Binder recognition of a tetratricopeptide repeat protein

The target was a tetratricopeptide repeat protein from Asanoa ishikariensis, possibly a single domain of a longer chain. The site comprised the exposed face of its first helix and a neighbouring stretch of helices and loops from the repeats that follow. The binder was a 79-residue minibinder with three helices.

Target sequence: MPTSPPTKCALAAILDGLGRDDEAEQLIQEALEVFERIADHHEVAVCLHNLGSIYHRRAEPARAEPLYRRALAIKERALGPDHPELATTLTNLGTLCEQRGRAAEALVFYGRAISVLEGVVEDDHPTLTVCREQQAALSTRE

Starting binder sequence: MKYSWREWQEELDEAKEELKAAGMDEEGLKKFADLMYSKYLELIGEYLSEDYKKKSYDSIYEEFKRKARELVREYYELR

Structure prediction before any mutation:
């Protein structure tokens, strides 16, 4: 019965991937309400990122972008600008900016994501691989 | 590289097989993997941080495993 707020947030992202959108959004909103009430800023950022990912998958970039940016700002404040946990949010912002025709901004986000991962993870780590591929493809069109 | 991804990947793969056996399709499995990749980055960052109370490598590895098992359990109850 009781699923903890951090687990609800993570499970929502899985449900979104399975196409169970209403359940996913409900779980994230429930978790977000708890984390905001107790001022757990890091978990608020995780929830915001996951909610942004839901809207991003639904092709609603105007709703996704402010969520990702808020999540990034909170993570930067809590962890510092070079922490590897920033990488997935940076990558998603890069993809989103590219989709919205903002190539220069996308390249900055991809470059930051690569920078926080290089020397920390192996070269075959999926997040690093994706960022490098996206950066290279976009740079070729520039 | 001091911190091999292979050991963590093996734990992730075991959890993925449990989820697959429980009926999760490829999109759900991909999302689960993405979440665990993010958790890995969080834990490795905490382990390597000079400005953070240092955790042992074993403790962050156990936390990764615990998170994977929680998600498998919660999915099983939800499906």
């Amino acid at each position: 019965m009781p699923t903890s707020p951090p687990t609800k947030c993570a499970l929502a992202a899985i449900l979104d991937g399975l196409g169970r959108d209403d359940e996913a959004e409900q779980l994230i909103q429930e978790a977000l309400e708890v984390f905001e009430r107790i001022a757990d800023h890091h978990e608020v950022a995780v929830c915001l990122h996951n909610l942004g990912s839901i809207y991003h998958r639904r092709a609603e970039p105007a709703r996704a972008e402010p969520l990702y940016r808020r999540a990034l700002a909170i993570k930067e404040r809590a962890l510092g600008p070079d922490h590897p946990e920033l990488a997935t949010t940076l990558t998603n912002l890069g993809t989103l900016c590219e989709q919205r025709g903002r190539a220069a901004e996308a390249l900055v986000f991809y470059g930051r994501a690569i920078s926080v991962l290089e020397g920390v993870v192996e070269d075959d780590h999926p997040t690093l691989t994706v960022c490098r591929e996206q950066q290279a493809a976009l740079s070729t069109r520039e | 590289m001091k911190y091999s991804w292979r050991e963590w990947q093996e734990e992730l793969d075991e959890a993925k097989e449990e989820l697959k056996a429980a009926g999760m399709d490829e999109e759900g499995l991909k999302k689960f993997a993405d979440l665990m990749y993010s958790k890995y980055l969080e834990l490795i960052g905490e382990y390597l941080s000079e400005d953070y109370k240092k955790k042992s490598y074993d403790s962050i590895y156990e936390e990764f495993k615990r998170k994977a098992r929680e998600l498998v359990r919660e999915y099983y109850e939800l499906r």

All structures and outcomes here were computed, and no affinity was measured. Each variant was compared with the baseline, the best design up to that point, which at first was the starting binder. Changes always refer to the binder.

1. The first variant combined L41N in helix 2 with E70K in helix 3. L41 had rested against target P84, L117 and H125, while E70 only grazed target T7. Predicted affinity was far lower, and the baseline stood. No reliable bound arrangement emerged. Lost nonpolar contact or the charge reversal could have contributed, but their effects could not be separated.

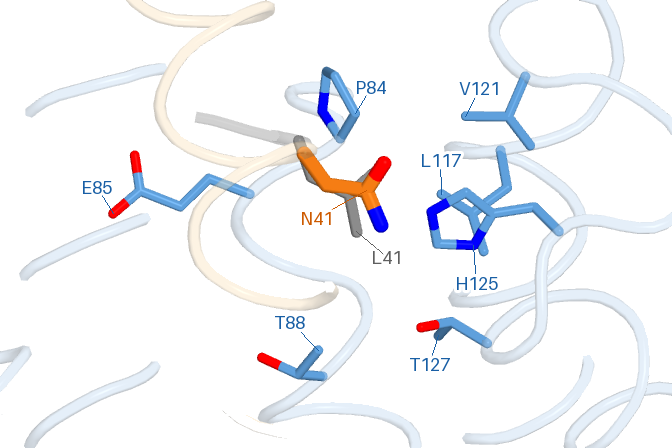
L41N laid onto the earlier design's pose near target P84, L117 and H125, with the old side chain gray, the new one orange and target residues blue. Throughout, dashed lines are the polar contacts of just the one model drawn; the description keeps to bonds found in a majority of the models.

2. L41M was paired with L78N. L41 lay on the same patch as before, and L78, at the end of helix 3, lay against target L11 and L15. The result was a large predicted loss, with no dependable model of the complex. An amide is a poor partner for two leucines, which made L78N a plausible cause, although methionine might also have fitted badly.

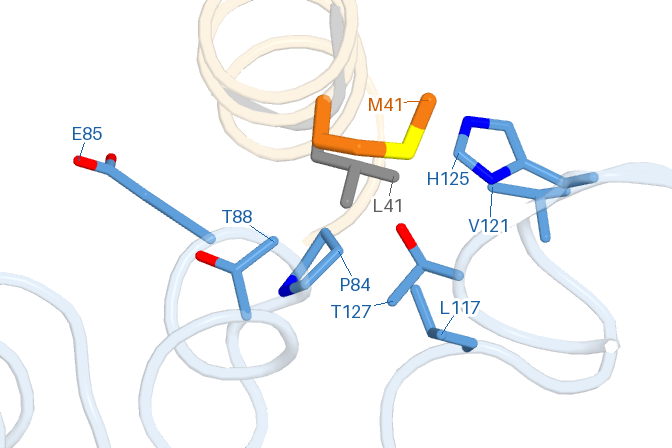
L41M superimposed on the earlier pose, beside target P84, L117 and H125.

3. E42T in helix 2 came with K67R in helix 3. E42 had pressed against the like-charged target E85, and K67 had brushed target P6, T7 and A10. This variant ranked lower, and its placement on the target was uncertain. Removing a repulsion might have been expected to help, so charge did not explain the result. Threonine's weak helix-forming tendency was one possible cost.

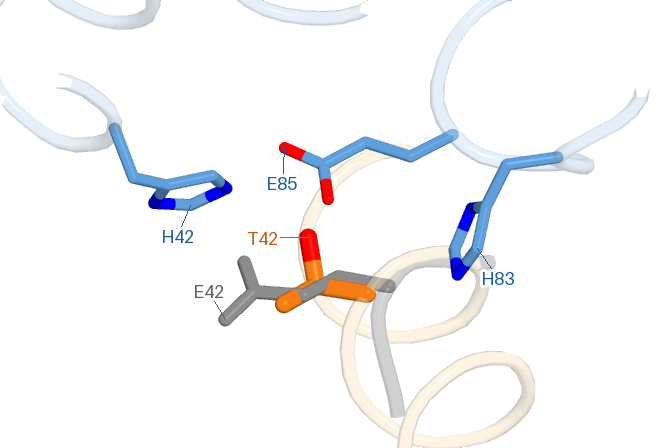
E42T with target H42, H83 and E85.

4. K31M changed a helix 2 lysine that lay across target A13, I14 and G17 and hydrogen-bonded to target S53. The variant ranked far higher and became the baseline. M31 contacted target A13 and R57, and binder L48 gained a contact with target V120. Methionine probably suited this position because it kept a long, flexible chain without holding a positive charge over a nonpolar surface and near an arginine. The hydrogen bond was evidently dispensable.

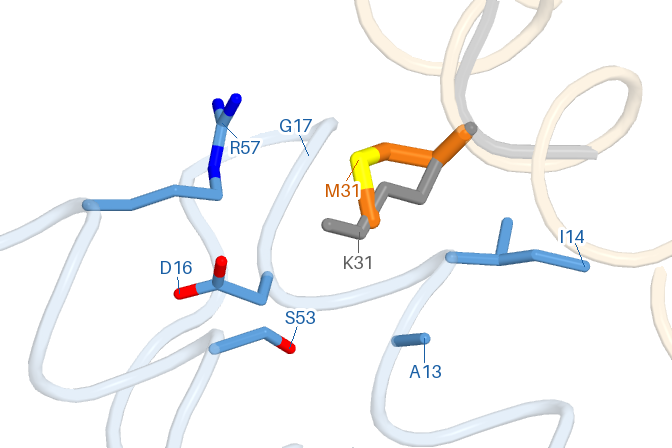
K31M among target A13, I14, G17, S53 and R57.

5. L35E and E74A were made together. L35, in helix 2, had covered target A10, A13 and I14. E74, in helix 3, had hydrogen-bonded to target T3 and leaned on target T7 and L11. Predicted affinity rose, and both changes were carried forward. E35 kept contact with the two alanines and formed a hydrogen bond to target N50, whereas A74 only skimmed its old partners. Binder E42 also came near the like-charged target E43. The gain could have come from the new bond, from removing a charge beside target L11, or from both.

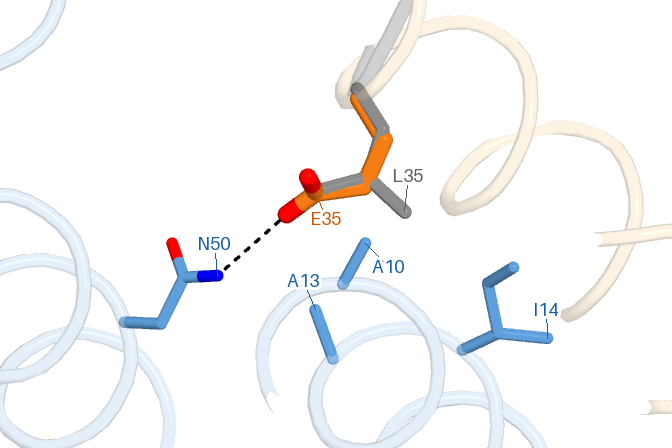
L35E beside target A10, A13, I14 and N50.

6. The next changes were M1R at the binder's N terminus and S38K in helix 2. The old residues had made only glancing contact, M1 with target G119 and S38 with target T88. A predicted gain followed, and this variant became the baseline. K38 lay against target T88 and hydrogen-bonded to target N50. R1 found no lasting partner, and binder K2 lost its contacts with target G119, V121 and E122. Lysine's longer reach seemed the likelier source of the gain, though it was not tested apart from M1R.

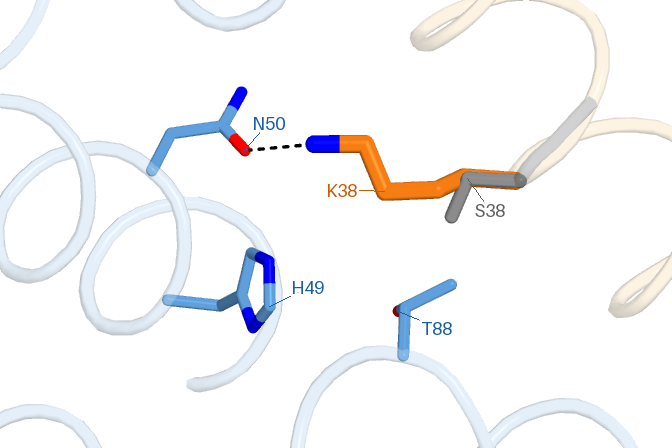
S38K with target H49, N50 and T88.

7. F32K replaced a helix 2 phenylalanine that rested on target I14. Predicted affinity fell sharply, and the complex could not be modelled with confidence. The aromatic ring probably supplied a broad nonpolar surface that a slender, charged lysine could not replace.

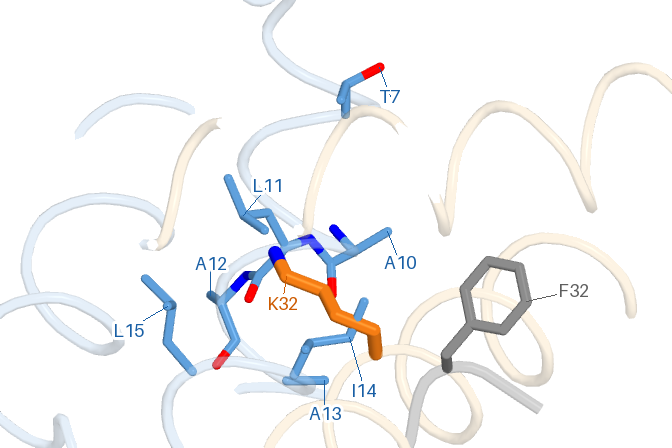
F32K laid onto the earlier pose, facing target I14 and its neighbours.

8. F32L was combined with L41M. In the baseline, F32 touched target I14 and L41 touched target L117. The pair ranked far lower and gave no convincing bound structure. Both new side chains were hydrophobic, so the likely problem was shape, although this variant alone could not show at which position.

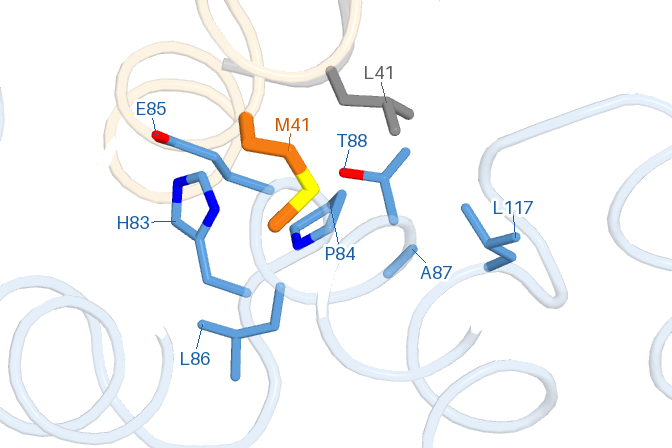
L41M placed on the earlier pose near target P84, T88 and L117.

9. K38R and G45Y both fell in helix 2. K38 had engaged target N50 and T88, and G45 had lain just within reach of target H83 and P84. There was a large predicted loss, and the binder's position was left unresolved. A tyrosine ring may have been too bulky where glycine had allowed a close approach, but arginine's share in the loss remained open.

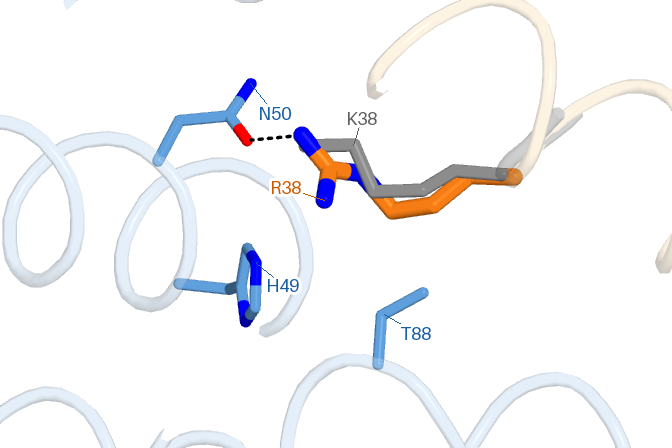
K38R near target H49, N50 and T88.

10. D25W, in the loop before helix 2, accompanied L78R. D25 had scarcely reached target L18, while L78 sat on target L11 and L15. This variant ranked far below the baseline, without a trustworthy docked arrangement. As in variant 2, a polar group had replaced a leucine facing nonpolar target residues. That suggested a need for hydrophobicity at position 78, though the bulky tryptophan could also have been responsible.

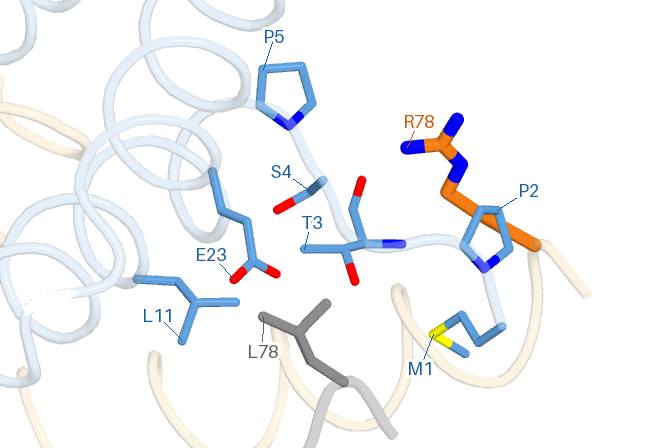
L78R overlaid on the earlier pose, with target M1, T3, L11 and E23.

11. G28E and E35N were introduced into helix 2. G28 had lightly touched target I14 and L18, and E35 had contacted target A10 and A13 while bonding to target N50. Predicted affinity was much lower, and no clear binding geometry resulted. Glutamate at 28 would have put bulk and charge beside nonpolar residues, while asparagine at 35 might have been too short to reach target N50. Either could have accounted for the loss.

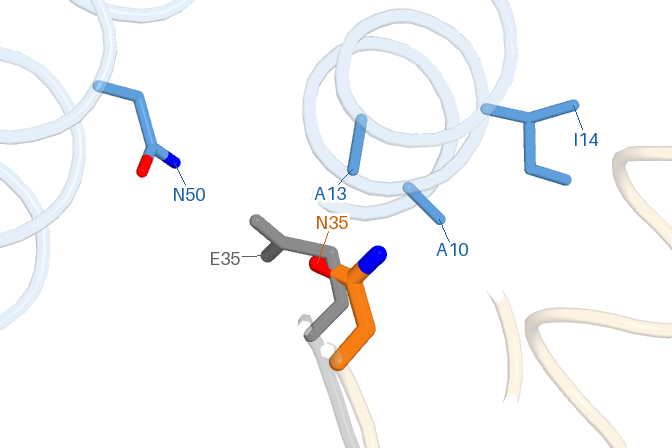
E35N with target A10, A13, I14 and N50.

12. F32L was then made alone, at the contact with target I14. It ranked far lower, again with no secure placement on the target. This change was therefore enough to account for variant 8, whatever L41M had done. Since both leucine and lysine fared poorly, the position appeared to need the size or flat shape of phenylalanine, perhaps also to support the binder's own fold.

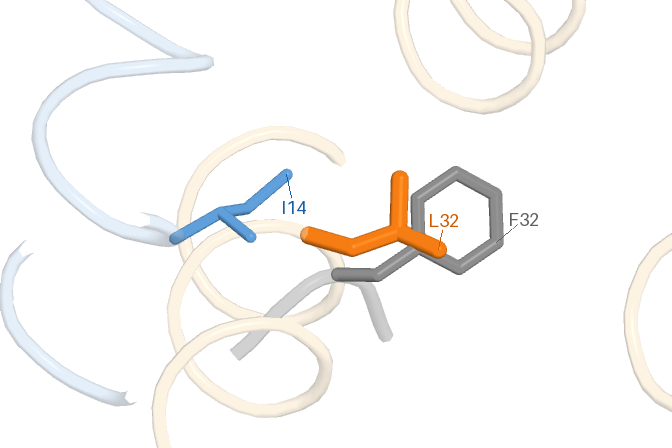
F32L superimposed on the earlier pose beside target I14.

13. L41D put an acid in place of the leucine that touched target L117. Predicted affinity was about the same, and the baseline was kept. D41 hydrogen-bonded to target H125, and binder K2 gained contacts with target G119, V120 and V121. These may have offset the lost leucine contact. Position 41 thus did not strictly need a hydrophobic residue, and the earlier losses could not safely be assigned to it.

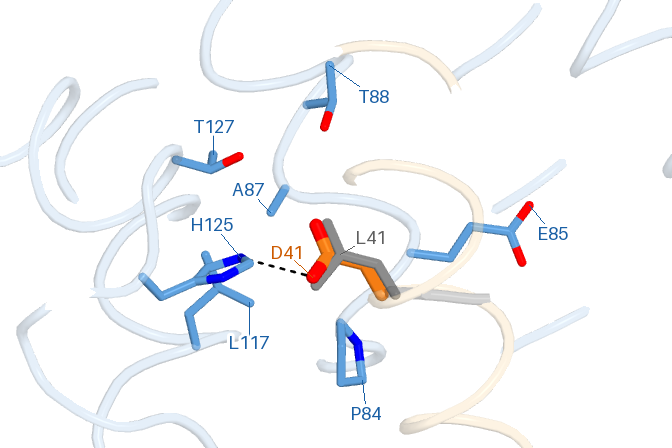
L41D among target P84, L117, H125 and T127.

14. Y75K and E77D altered the end of helix 3. Y75 had lain on target L11 and L18, whereas E77 had only brushed target M1 and T3. The outcome was a large predicted loss, with the bound structure in doubt. Exchanging an aromatic ring for a charge over two leucines was the more likely cause, but the changes were not separated.

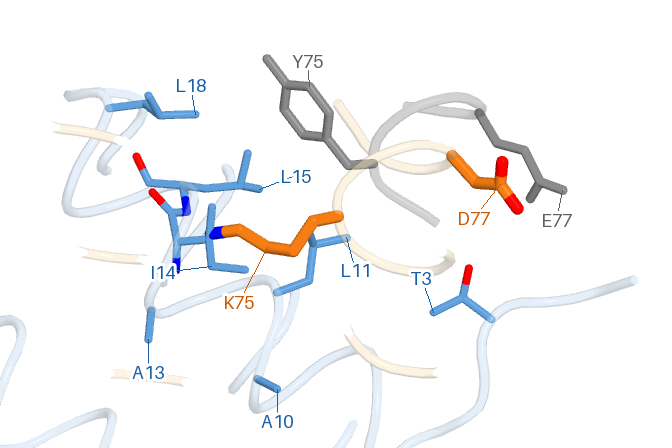
Y75K and E77D laid onto the earlier pose, near target T3, L11, L15 and L18.

15. L71F enlarged a helix 3 residue seated against target A10 and I14. The variant ranked far lower. F71 touched the same target residues, so the contacts did not explain the result. The rigid ring may have fitted poorly in a space that suited leucine.

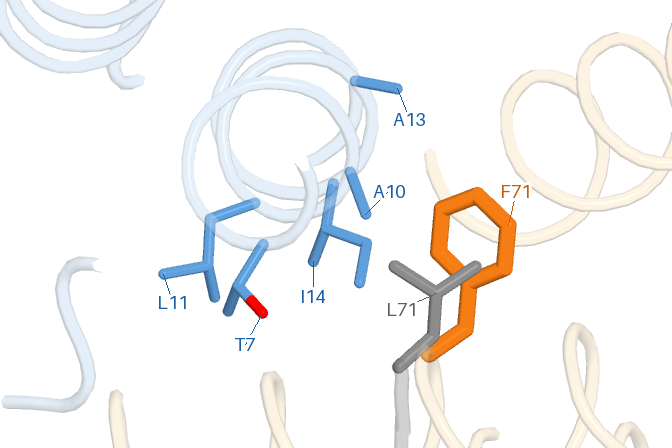
L71F with target T7, A10, L11 and I14.

16. K67G removed a side chain that had marginal contact with target P6, T7 and A10. The ranking was essentially unchanged, and the change was not adopted. G67 made no persistent contact, while binder L71 gained one with target L11. The lysine had apparently contributed little to the interface.

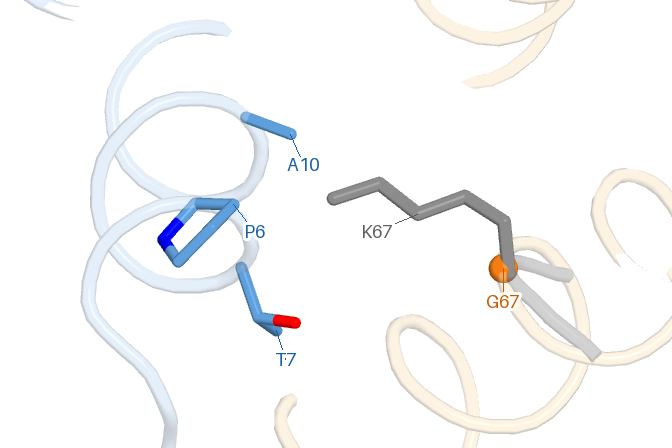
K67G opposite target P6, T7 and A10.

17. E42R reversed the charge of a residue that touched target H42 and E85 and lay near the negative charges of target E43 and E85. Predicted affinity stayed about level, so the baseline remained. R42 kept both contacts and added a hydrogen bond to target H42 and a salt bridge to target E43. Better charge pairing brought no clear advantage, perhaps because water already screened these groups.

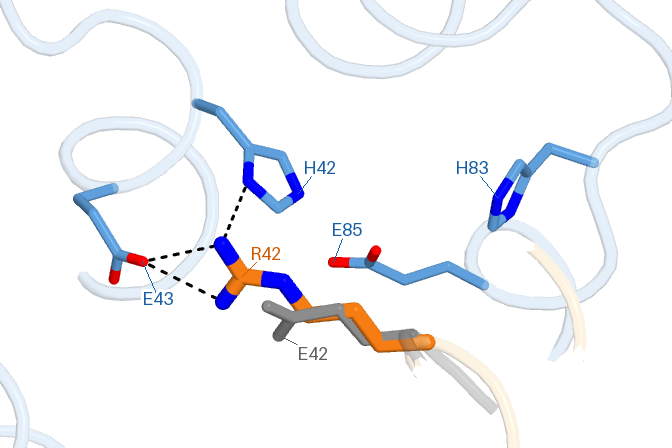
E42R with target H42, E43 and E85.

18. S4K and R6N were made near the start of helix 1. S4, in the preceding loop, had grazed target E122, and R6 had formed a salt bridge with target D124. The variant ranked about equal to the baseline and was set aside. K4 still only grazed target E122, while N6 hydrogen-bonded to that residue, including through a backbone contact. One polar interaction seemed to have replaced another of similar value.

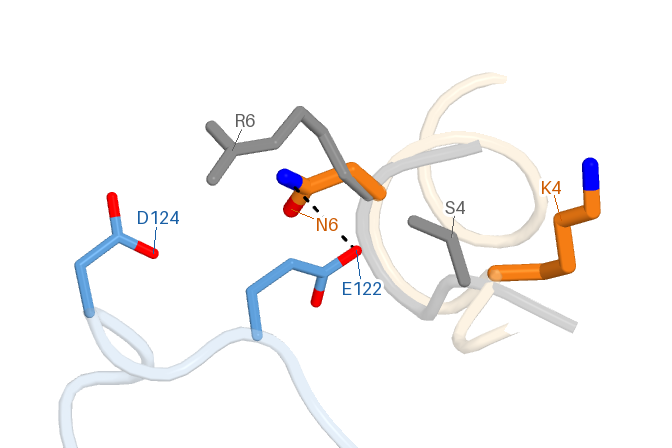
R6N and S4K beside target E122 and D124.

19. K38R was made alone, replacing the lysine that bonded to target N50 and lay on target T88. There was no clear predicted gain or loss, and lysine was retained. R38 contacted target V46, E85 and T88 and formed a salt bridge with target E85. Binder K2 and Y3 gained contacts along target V120 to E122, but binder E35 lost target A13 and N50, and binder L71 lost target I14. These shifts apparently balanced. Tolerance of arginine pointed to G45Y as the likely cause of the loss in variant 9.

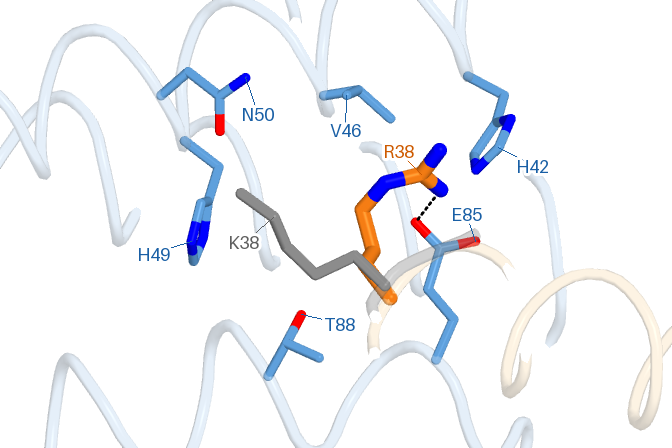
K38R among target V46, N50, E85 and T88.

The best design was variant 6, which carried M1R, K31M, L35E, S38K and E74A. It ranked far higher than the starting binder, and its interface was modelled with confidence.

Final binder sequence: RKYSWREWQEELDEAKEELKAAGMDEEGLKMFADEMYKKYLELIGEYLSEDYKKKSYDSIYEEFKRKARELVRAYYELR

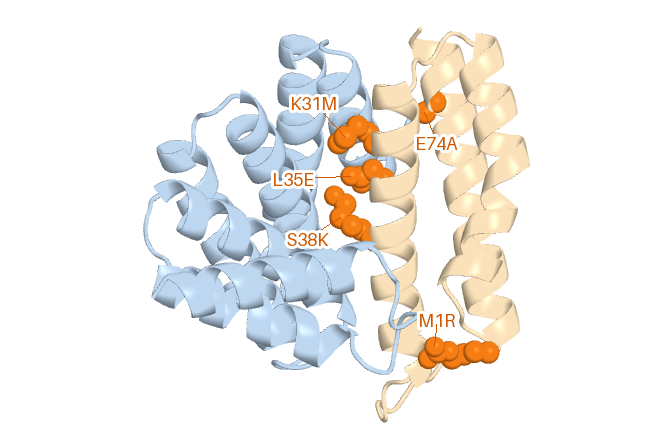
The final complex, with the target pale blue, the binder pale orange and side chains that differ from the start as orange spheres.

The predictions favored close nonpolar coverage of the target's first helix, from A10 to L18, by binder M31, F32, L71, Y75 and L78. Single changes supported methionine over lysine at 31, phenylalanine over leucine or lysine at 32, and leucine over phenylalanine at 71. Paired changes suggested, less firmly, keeping an aromatic residue at 75 and a hydrophobic one at 78.

Beside this surface, the models favored long polar side chains, with binder E35 and K38 both reaching target N50, although each had arrived with a second change. Arginine served about equally well at 38. Binder positions 4, 6, 41, 42 and 67 tolerated some substitutions, but new hydrogen bonds or salt bridges among them brought no clear predicted gain. The changes to avoid, on these predictions, were charged or ill-fitting side chains against the nonpolar face of the first helix and, more tentatively, added bulk at binder G28 and G45.